The starting design is a nanobody modelled against a KaiC-like domain-containing protein, where it sits on a mainly helical surface. The target sequence shown may be a single domain of that protein.

Target: MGVADSEAAAFSRELAALKREGCNVLVVDDPGGERAACERLLGGHDLDRHHVFLSTSVPLADVLARHGSRDRDASRFGVVDATGSDTTRSAVAAAPTGAVGPSLGAGEPEWYDDLDDPTDLEALFATVSSHLDRVVDGEQGAPGELRFCLDSLDPLADAVPEESLFRFLHLLTSTVRDARGMGHVHASAGVHDETIDAIEPLFDATVYVETRPDGATQQRWVLRDADIETGWFELA

Starting nanobody: DVQLQESGGGLVQAGGSLRLSCAASGSISSLLEVGWWRQAPGKEREFVARILYGGYTKLADSVKGRFTISIDSAENTLALQMNRLKPEDTAVYYCFAFDYQSYWGQGTQVTVSS

This is the structural model for those sequences.
Amino acid sequence: MGVADSEAAAFSRELAALKREGCNVLVVDDPGGERAACERLLGGHDLDRHHVFLSTSVPLADVLARHGSRDRDASRFGVVDATGSDTTRSAVAAAPTGAVGPSLGAGEPEWYDDLDDPTDLEALFATVSSHLDRVVDGEQGAPGELRFCLDSLDPLADAVPEESLFRFLHLLTSTVRDARGMGHVHASAGVHDETIDAIEPLFDATVYVETRPDGATQQRWVLRDADIETGWFELA
Amino acid sequence: DVQLQESGGGLVQAGGSLRLSCAASGSISSLLEVGWWRQAPGKEREFVARILYGGYTKLADSVKGRFTISIDSAENTLALQMNRLKPEDTAVYYCFAFDYQSYWGQGTQVTVSS
Repeated sequence: MGVADSEAAAFSRELAALKREGCNVLVVDDPGGERAACERLLGGHDLDRHHVFLSTSVPLADVLARHGSRDRDASRFGVVDATGSDTTRSAVAAAPTGAVGPSLGAGEPEWYDDLDDPTDLEALFATVSSHLDRVVDGEQGAPGELRFCLDSLDPLADAVPEESLFRFLHLLTSTVRDARGMGHVHASAGVHDETIDAIEPLFDATVYVETRPDGATQQRWVLRDADIETGWFELA
Repeated sequence: DVQLQESGGGLVQAGGSLRLSCAASGSISSLLEVGWWRQAPGKEREFVARILYGGYTKLADSVKGRFTISIDSAENTLALQMNRLKPEDTAVYYCFAFDYQSYWGQGTQVTVSS
């Protein structure tokens, strides 16, 4: 076994251990690029995964089309909408009841919450925590069964002080880890780099994702506790 | 920097109780996380209980129903009430805090005799 094979094996072992123990990954994406790593970090939707999404920028329709199951099973699925988008809220109200029609009884589904003030981080965490608790069903779930995604920290970094954001992320990452889940948080490279540096210690790993001019997407991982840094390799 | 000092350890009979305290140099309720870990001889340090900012608590499965973690704001201390102690609870108990970085106390010995 060559040196490169030994390093790849070490990376794979450490990542698998993190997934079993509960972990959080900071995903640093190209600005305006796709969230290419997100689908891989969420795992297969045809598996018995439980997903909770916190959306600050991705419309609900895109969440449902891209990451969510059409199952709409509140015991396995949750979305906290912090985008402030009336269009997303209207789509949820129209869709969940199977086109029951315009009726005062068409409330929001149990798997969905919309925040009045997405900059109220205490309320935001309480709402996310409620969804995490519901999908884990009381005790710690099976290792890696829970998957959590914050689609972008950028709107929060724009709207709240760094100390408040750090506190929020510490609560969030601690809660995901306690559930033995795998969480990830997206940030745009070059947008809030000082904030990214400050919050990086809250995460077990950082993955950098770049899209080349030919459209191929590459990734580079840093596993802090294991002191492992990979080179760039294809995200396939 | 946060300085942590544990007290309350000692020798106790199985089935007995002990209360550990941890004093902090700053306001303990403003820290991002405070908690207790323990290390038995020849074993790795293991989680016992913690409180996150805002009052979110968790206890290890092995101590649920027997241990209670709390903050005394008036005394500015973190407490671990340990009831129905078992010999397997014998360990050095460490106070832990997180506030942008990790801080550990020096530990206090708890010995549970059968």

Residues are numbered sequentially along each chain, without an antibody numbering scheme. All three binding loops reach the target. In CDR1, L32 rests against target F166, R167 and H170, and E33 hydrogen-bonds to H170. In CDR2, L52, Y53 and Y56 cover target F125, R167, L171 and S174 between them, while R50 and K58 meet target D178. In CDR3, F98 and Y100 both lie against target F166, with F98 also reaching H170 and L202. All structures and outcomes here are model predictions, and experiments could show something different.

Trial 1 makes the swap Y56L in CDR2, where the tyrosine lies against target F125 and L171. In silico, Y56L should lower affinity for the target, so the starting design remains the running best. The leucine loses both contacts and only grazes target T175. It is hydrophobic, but probably lacks the reach and flat face that let a ring cover this patch.

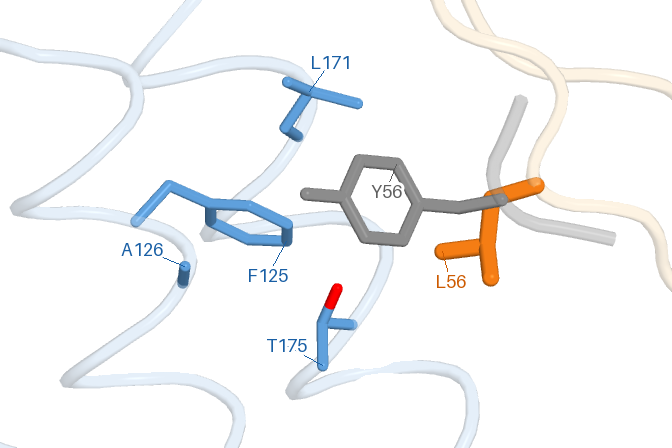
Close-up of Y56L with target F125, L171 and T175, showing the old side chain in gray, the new one in orange and target residues in blue. The close-ups each come from a single predicted structure, whose polar contacts are dashed; only those that persist from model to model count as bonds in the text.

Trial 2 tests L52S, replacing a CDR2 leucine that contacts target L171 and S174. The variant is predicted to perform far worse than the running best. The model finds no reliable placement for it, so its contacts cannot be read. A small polar serine would plausibly leave a gap where the two leucines met.

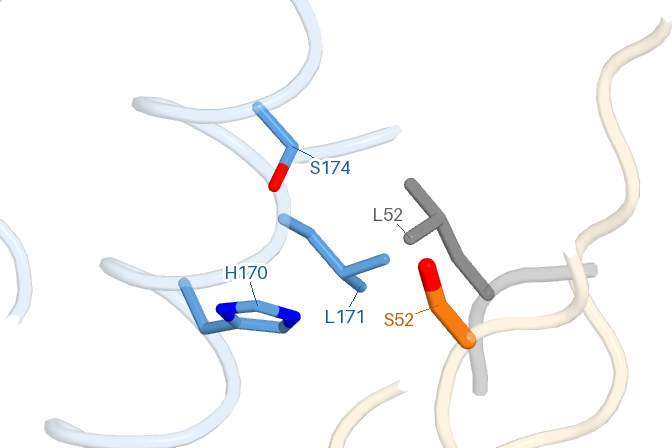
Close-up of L52S with target H170, L171 and S174.

Trial 3 tries Y56V, again removing the ring that covers target F125 and L171. The computed result is a large regression from the running best, with no dependable binding geometry. Valine is shorter than leucine, and the greater loss fits the idea that this position needs enough bulk to reach the target.

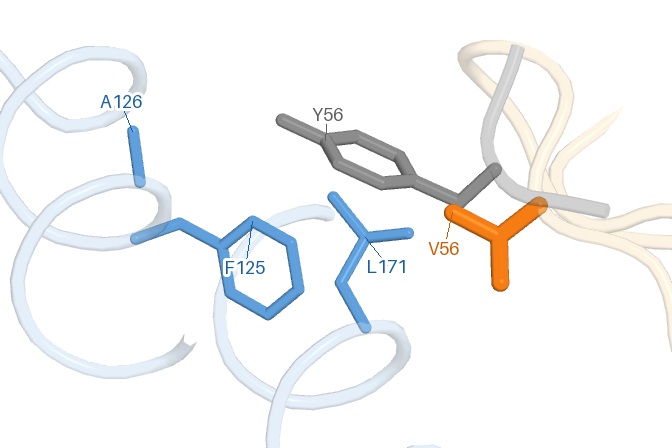
Close-up of Y56V with target F125, A126 and L171.

Trial 4 introduces L52H at the leucine that meets target L171 and S174. The variant shows poorer predicted binding, and its position on the target is uncertain. Histidine costs less than serine did, perhaps because it retains some bulk. Both are more polar than leucine, which suggests that the site prefers a nonpolar side chain.

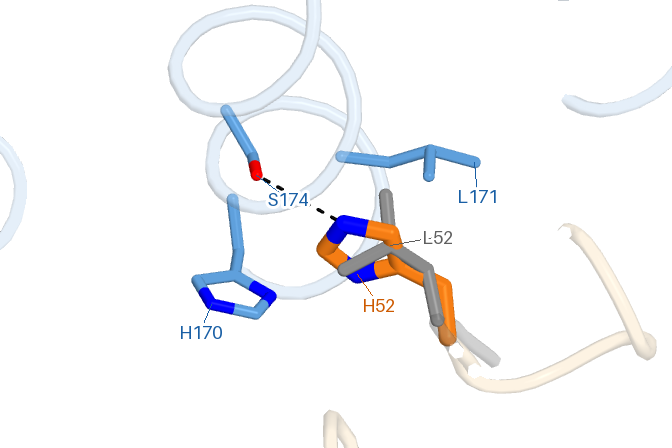
Close-up of L52H with target H170, L171 and S174.

Trial 5 makes the swap K58R in CDR2, where the lysine touches target D178 without forming a salt bridge. In silico, K58R should raise affinity, and the variant becomes the running best. The arginine keeps the contact and adds a salt bridge, so D178 now pairs with both binder R50 and R58. The charge is unchanged, so the gain probably comes from arginine's longer reach and its broad guanidinium group, which is well shaped to meet a carboxylate.

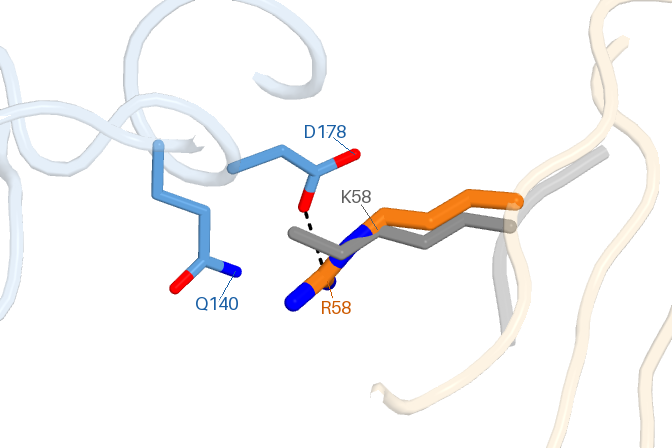
Close-up of K58R with target Q140 and D178.

Trial 6 applies R50Y to the K58R design, replacing the other CDR2 arginine that forms a salt bridge with target D178. This variant is expected to perform far worse than the running best. No convincing arrangement of the complex emerges. Tyrosine can donate a hydrogen bond but carries no positive charge, and R58 alone apparently cannot make up for the change.

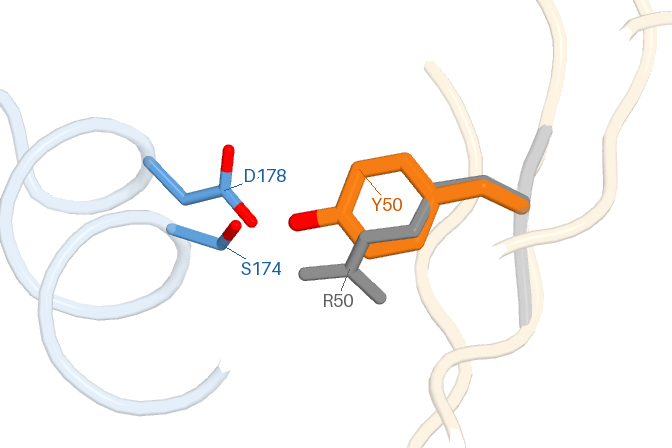
Close-up of R50Y, laid onto the earlier design's pose, with target S174 and D178.

Trial 7 tests Y53L in CDR2, where the tyrosine rests against target R167. The prediction is a steep decline from the running best. The leucine still touches R167, so the contacts alone do not explain the loss. One possibility is that an aromatic face interacts with the arginine's charged group in a way that an aliphatic side chain cannot.

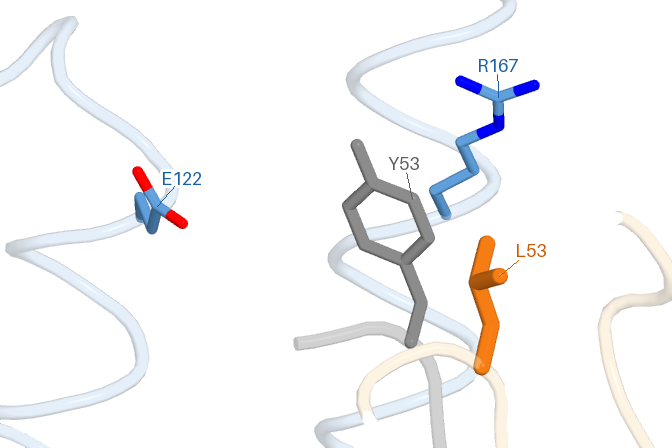
Close-up of Y53L with target E122 and R167.

Trial 8 introduces E33M in CDR1, whose glutamate both touches target H170 and hydrogen-bonds to it. The variant shows much poorer modelled binding and has no well-defined placement. Methionine is similar in length to glutamate but is uncharged and a weak hydrogen-bond acceptor, so filling the space seems insufficient.

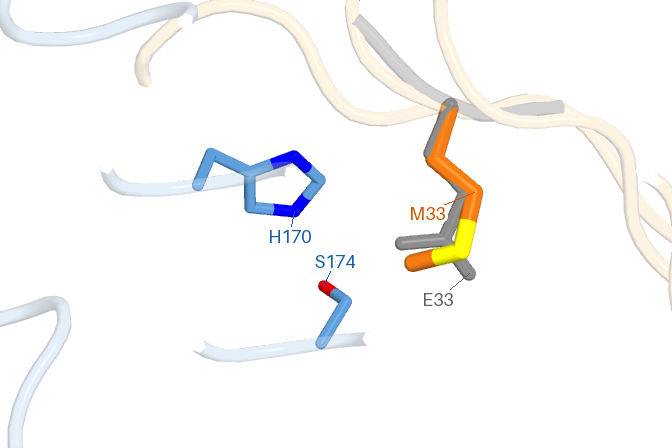
Close-up of E33M, laid onto the earlier design's pose, with target H170 and S174.

Trial 9 tries E33T at the same hydrogen-bonding partner of target H170. In silico, E33T should lower affinity sharply. The model again fails to settle on a bound geometry. Threonine can form hydrogen bonds, but its hydroxyl is neutral and sits close to the backbone, probably too far from the histidine.

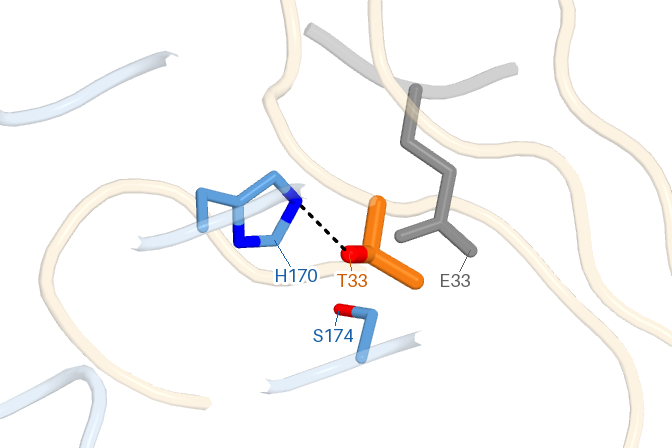
Close-up of E33T with target H170 and S174.

Trial 10 makes the swap E33D, shortening the side chain that reaches target H170 by one methylene group. The variant is predicted to perform far worse than the running best, and its placement is also unresolved. Aspartate keeps the charge without the length, whereas methionine kept the length without the charge. Together, the swaps at position 33 suggest that a carboxylate is needed at the distance glutamate provides.

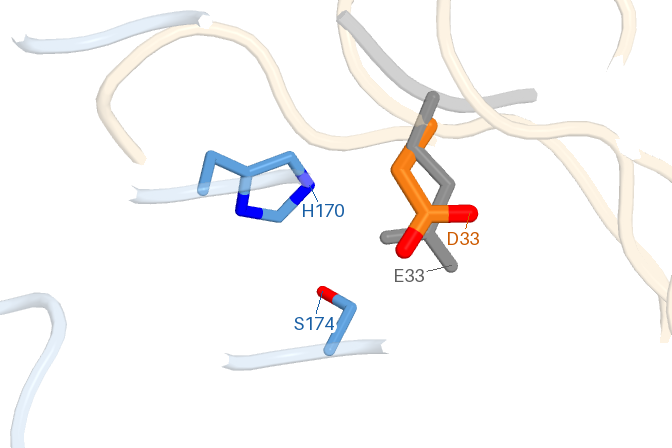
Close-up of E33D with target H170 and S174.

Trial 11 tests Y56S, removing a ring whose contact in the running best is target F125. The computed outcome is a large regression, with no trustworthy model of the complex. Serine retains a hydroxyl but offers almost no nonpolar surface. Leucine, valine and serine all fall short here, which points to the size and aromatic face of tyrosine as the useful features.

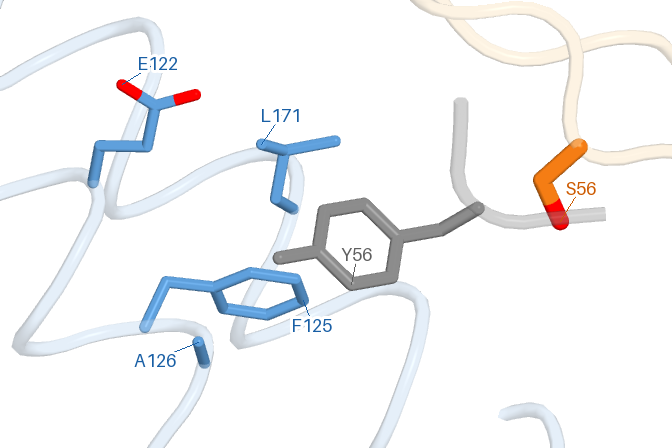
Close-up of Y56S with target E122, F125, A126 and L171.

Trial 12 introduces Y100R in CDR3, where the tyrosine lies against target F166. The variant shows better predicted binding and becomes the running best, now carrying K58R/Y100R. The arginine stays in contact with F166 and adds a salt bridge to target E162. It likely suits this spot because its long side chain can lie along the ring while its charged tip reaches the neighbouring acid.

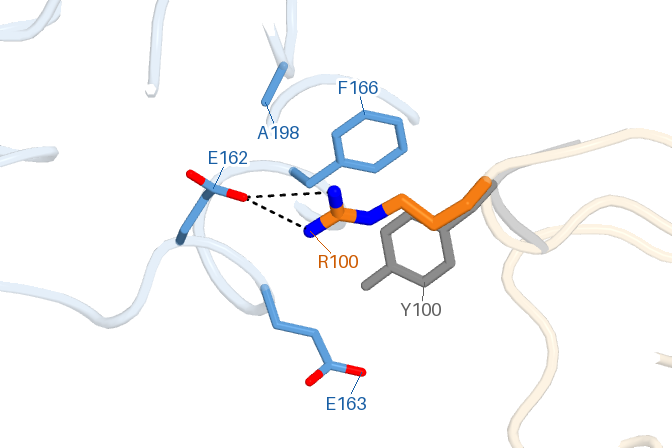
Close-up of Y100R with target E162, E163, F166 and A198.

Trial 13 makes the swap L32S in CDR1, where the leucine spans target F166, R167 and H170. In silico, L32S should lower affinity relative to the running best. The serine hydrogen-bonds to H170, and the backbone of binder S30 gains a hydrogen bond to R167. However, the leucine's packing is gone, and binder L52 loses contact with target S174. The new polar contacts apparently do not repay the lost packing.

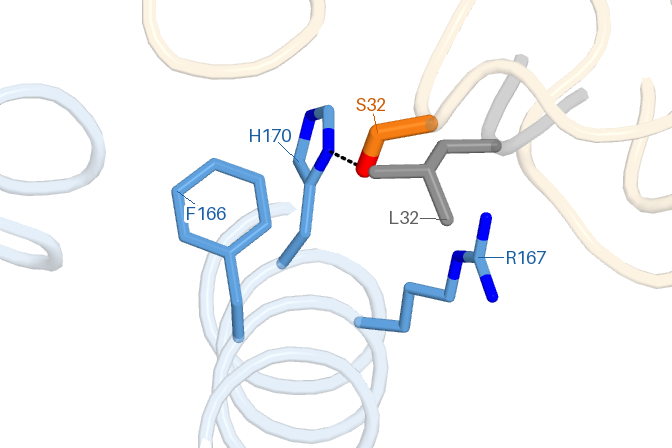
Close-up of L32S with target F166, R167 and H170.

Trial 14 tests R100P, replacing the CDR3 arginine that pairs with target E162 and rests on F166. The variant is expected to perform worse than the running best. Proline still touches F166 but cannot form the salt bridge. That loss is the simplest explanation, although proline may also constrain the loop.

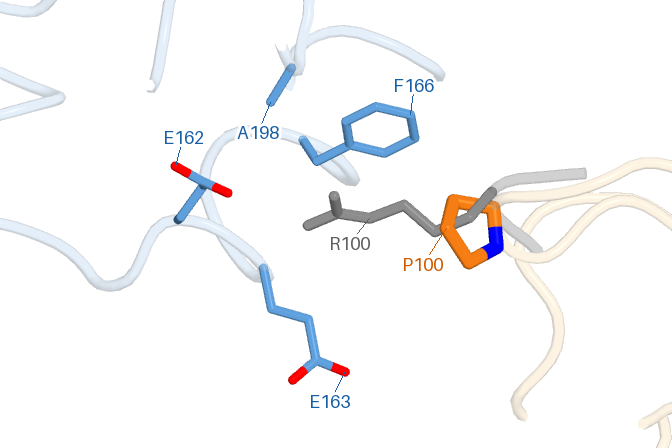
Close-up of R100P with target E162, E163, F166 and A198.

Trial 15 combines two swaps, R50Y/F98I. In the running best, R50 forms a salt bridge with target D178, and F98 in CDR3 contacts target F166, H170 and L202. The pair is predicted to bring a large regression, and the model cannot place the variant with confidence. Isoleucine might cover the patch less fully than phenylalanine, but R50Y alone already caused a large loss, so the effect of F98I cannot be judged.

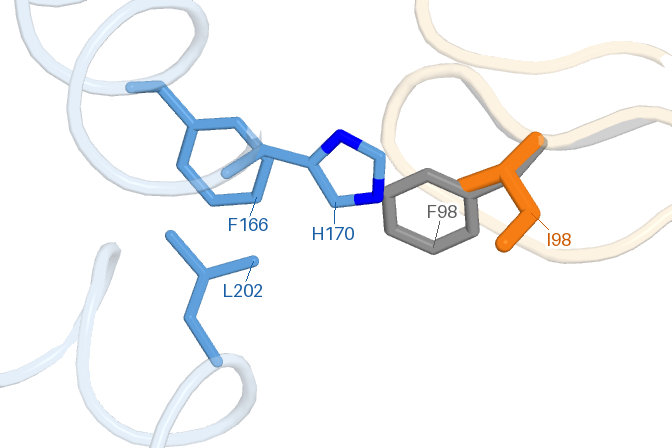
Close-up of F98I, laid onto the earlier design's pose, with target F166, H170 and L202.

Trial 16 introduces L32P/S102K. L32 lies against target F166, R167 and H170, while S102 in CDR3 has no persistent contact with the target. The variant shows better modelled binding, and both swaps join K58R/Y100R in the running best. K102 forms a salt bridge with target D225, whereas P32 only brushes H170. Binder L52 and Y53 now both contact H170, Y53 also through a hydrogen bond, and L52 leaves target S174. The gain could come from the added charge pair, from CDR2 closing in on the histidine, or from both. Neither swap is tested alone, so neither can take the credit.

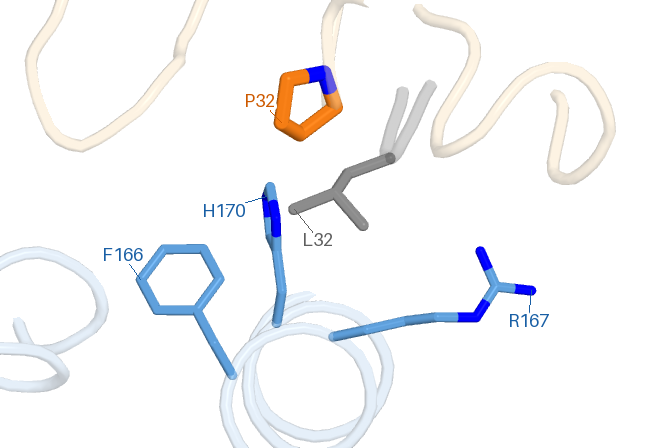
Close-up of L32P with target F166, R167 and H170.

Trial 17 makes the swap R100A, at an arginine that now forms salt bridges with both target E162 and E163 while resting on F166. In silico, R100A should lower affinity substantially, so the running best is kept. The alanine loses all of these contacts and only skims target P201. Taken with tyrosine and proline, which touch F166 but lack a charge, this suggests that both the packing and the charge of arginine contribute.

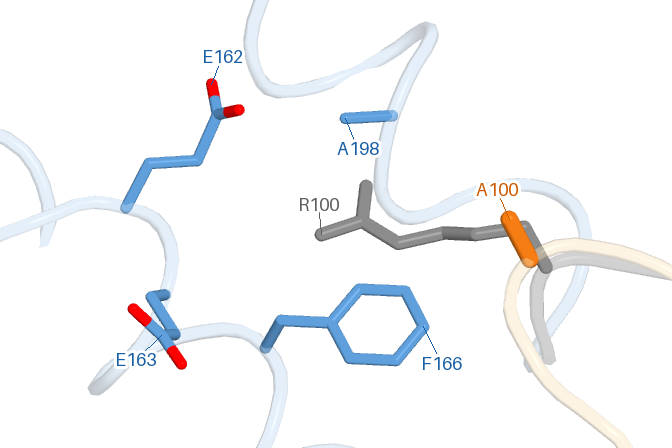
Close-up of R100A with target E162, E163, F166 and A198.

The best design overall is the one from trial 16, carrying L32P/K58R/Y100R/S102K. Its predicted binding is far better than that of the starting design, and its interface is modelled with confidence.

Final nanobody: DVQLQESGGGLVQAGGSLRLSCAASGSISSLPEVGWWRQAPGKEREFVARILYGGYTRLADSVKGRFTISIDSAENTLALQMNRLKPEDTAVYYCFAFDRQKYWGQGTQVTVSS

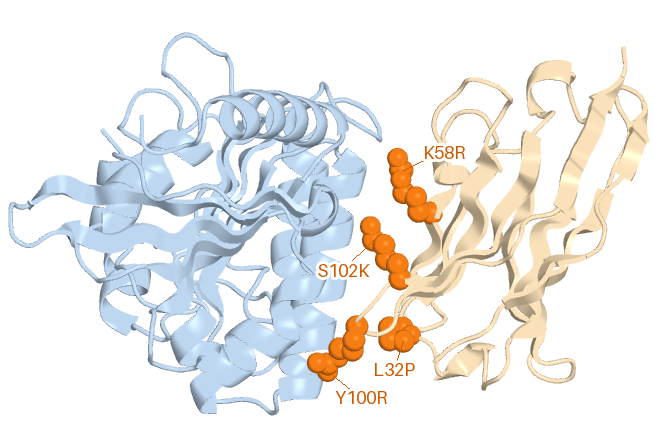
The whole final complex, with the target in pale blue, the binder in pale orange and the side chains that differ from the start as orange spheres.

The predictions favor a binder that covers the helical surface around target F166, R167, H170 and L171 with nonpolar and aromatic side chains, and gives H170 a hydrogen-bonding partner. On the binder, this means glutamate at 33, leucine at 52, and tyrosines at 53 and 56, facing target R167 and F125 respectively. Binder F98 covers target F166, H170, P201 and L202, although its importance is not tested separately.

Around this centre, the predictions favor long, positively charged side chains opposite the target's acids. Binder R50 and R58 pair with D178, and R100 pairs with E162 and E163 while lying on F166. K102 reaches target D225, but its benefit, like that of P32, is supported only for the two together. In the framework, binder K64 pairs with target E139, while binder D61 places a like charge near the same residue, a possible repulsion that remains untested.

The swaps to avoid, by these predictions, are those that shorten or neutralize E33, put a polar residue at 52, remove the rings at 53 or 56, replace L32 with serine, or take the positive charge from 50 or 100.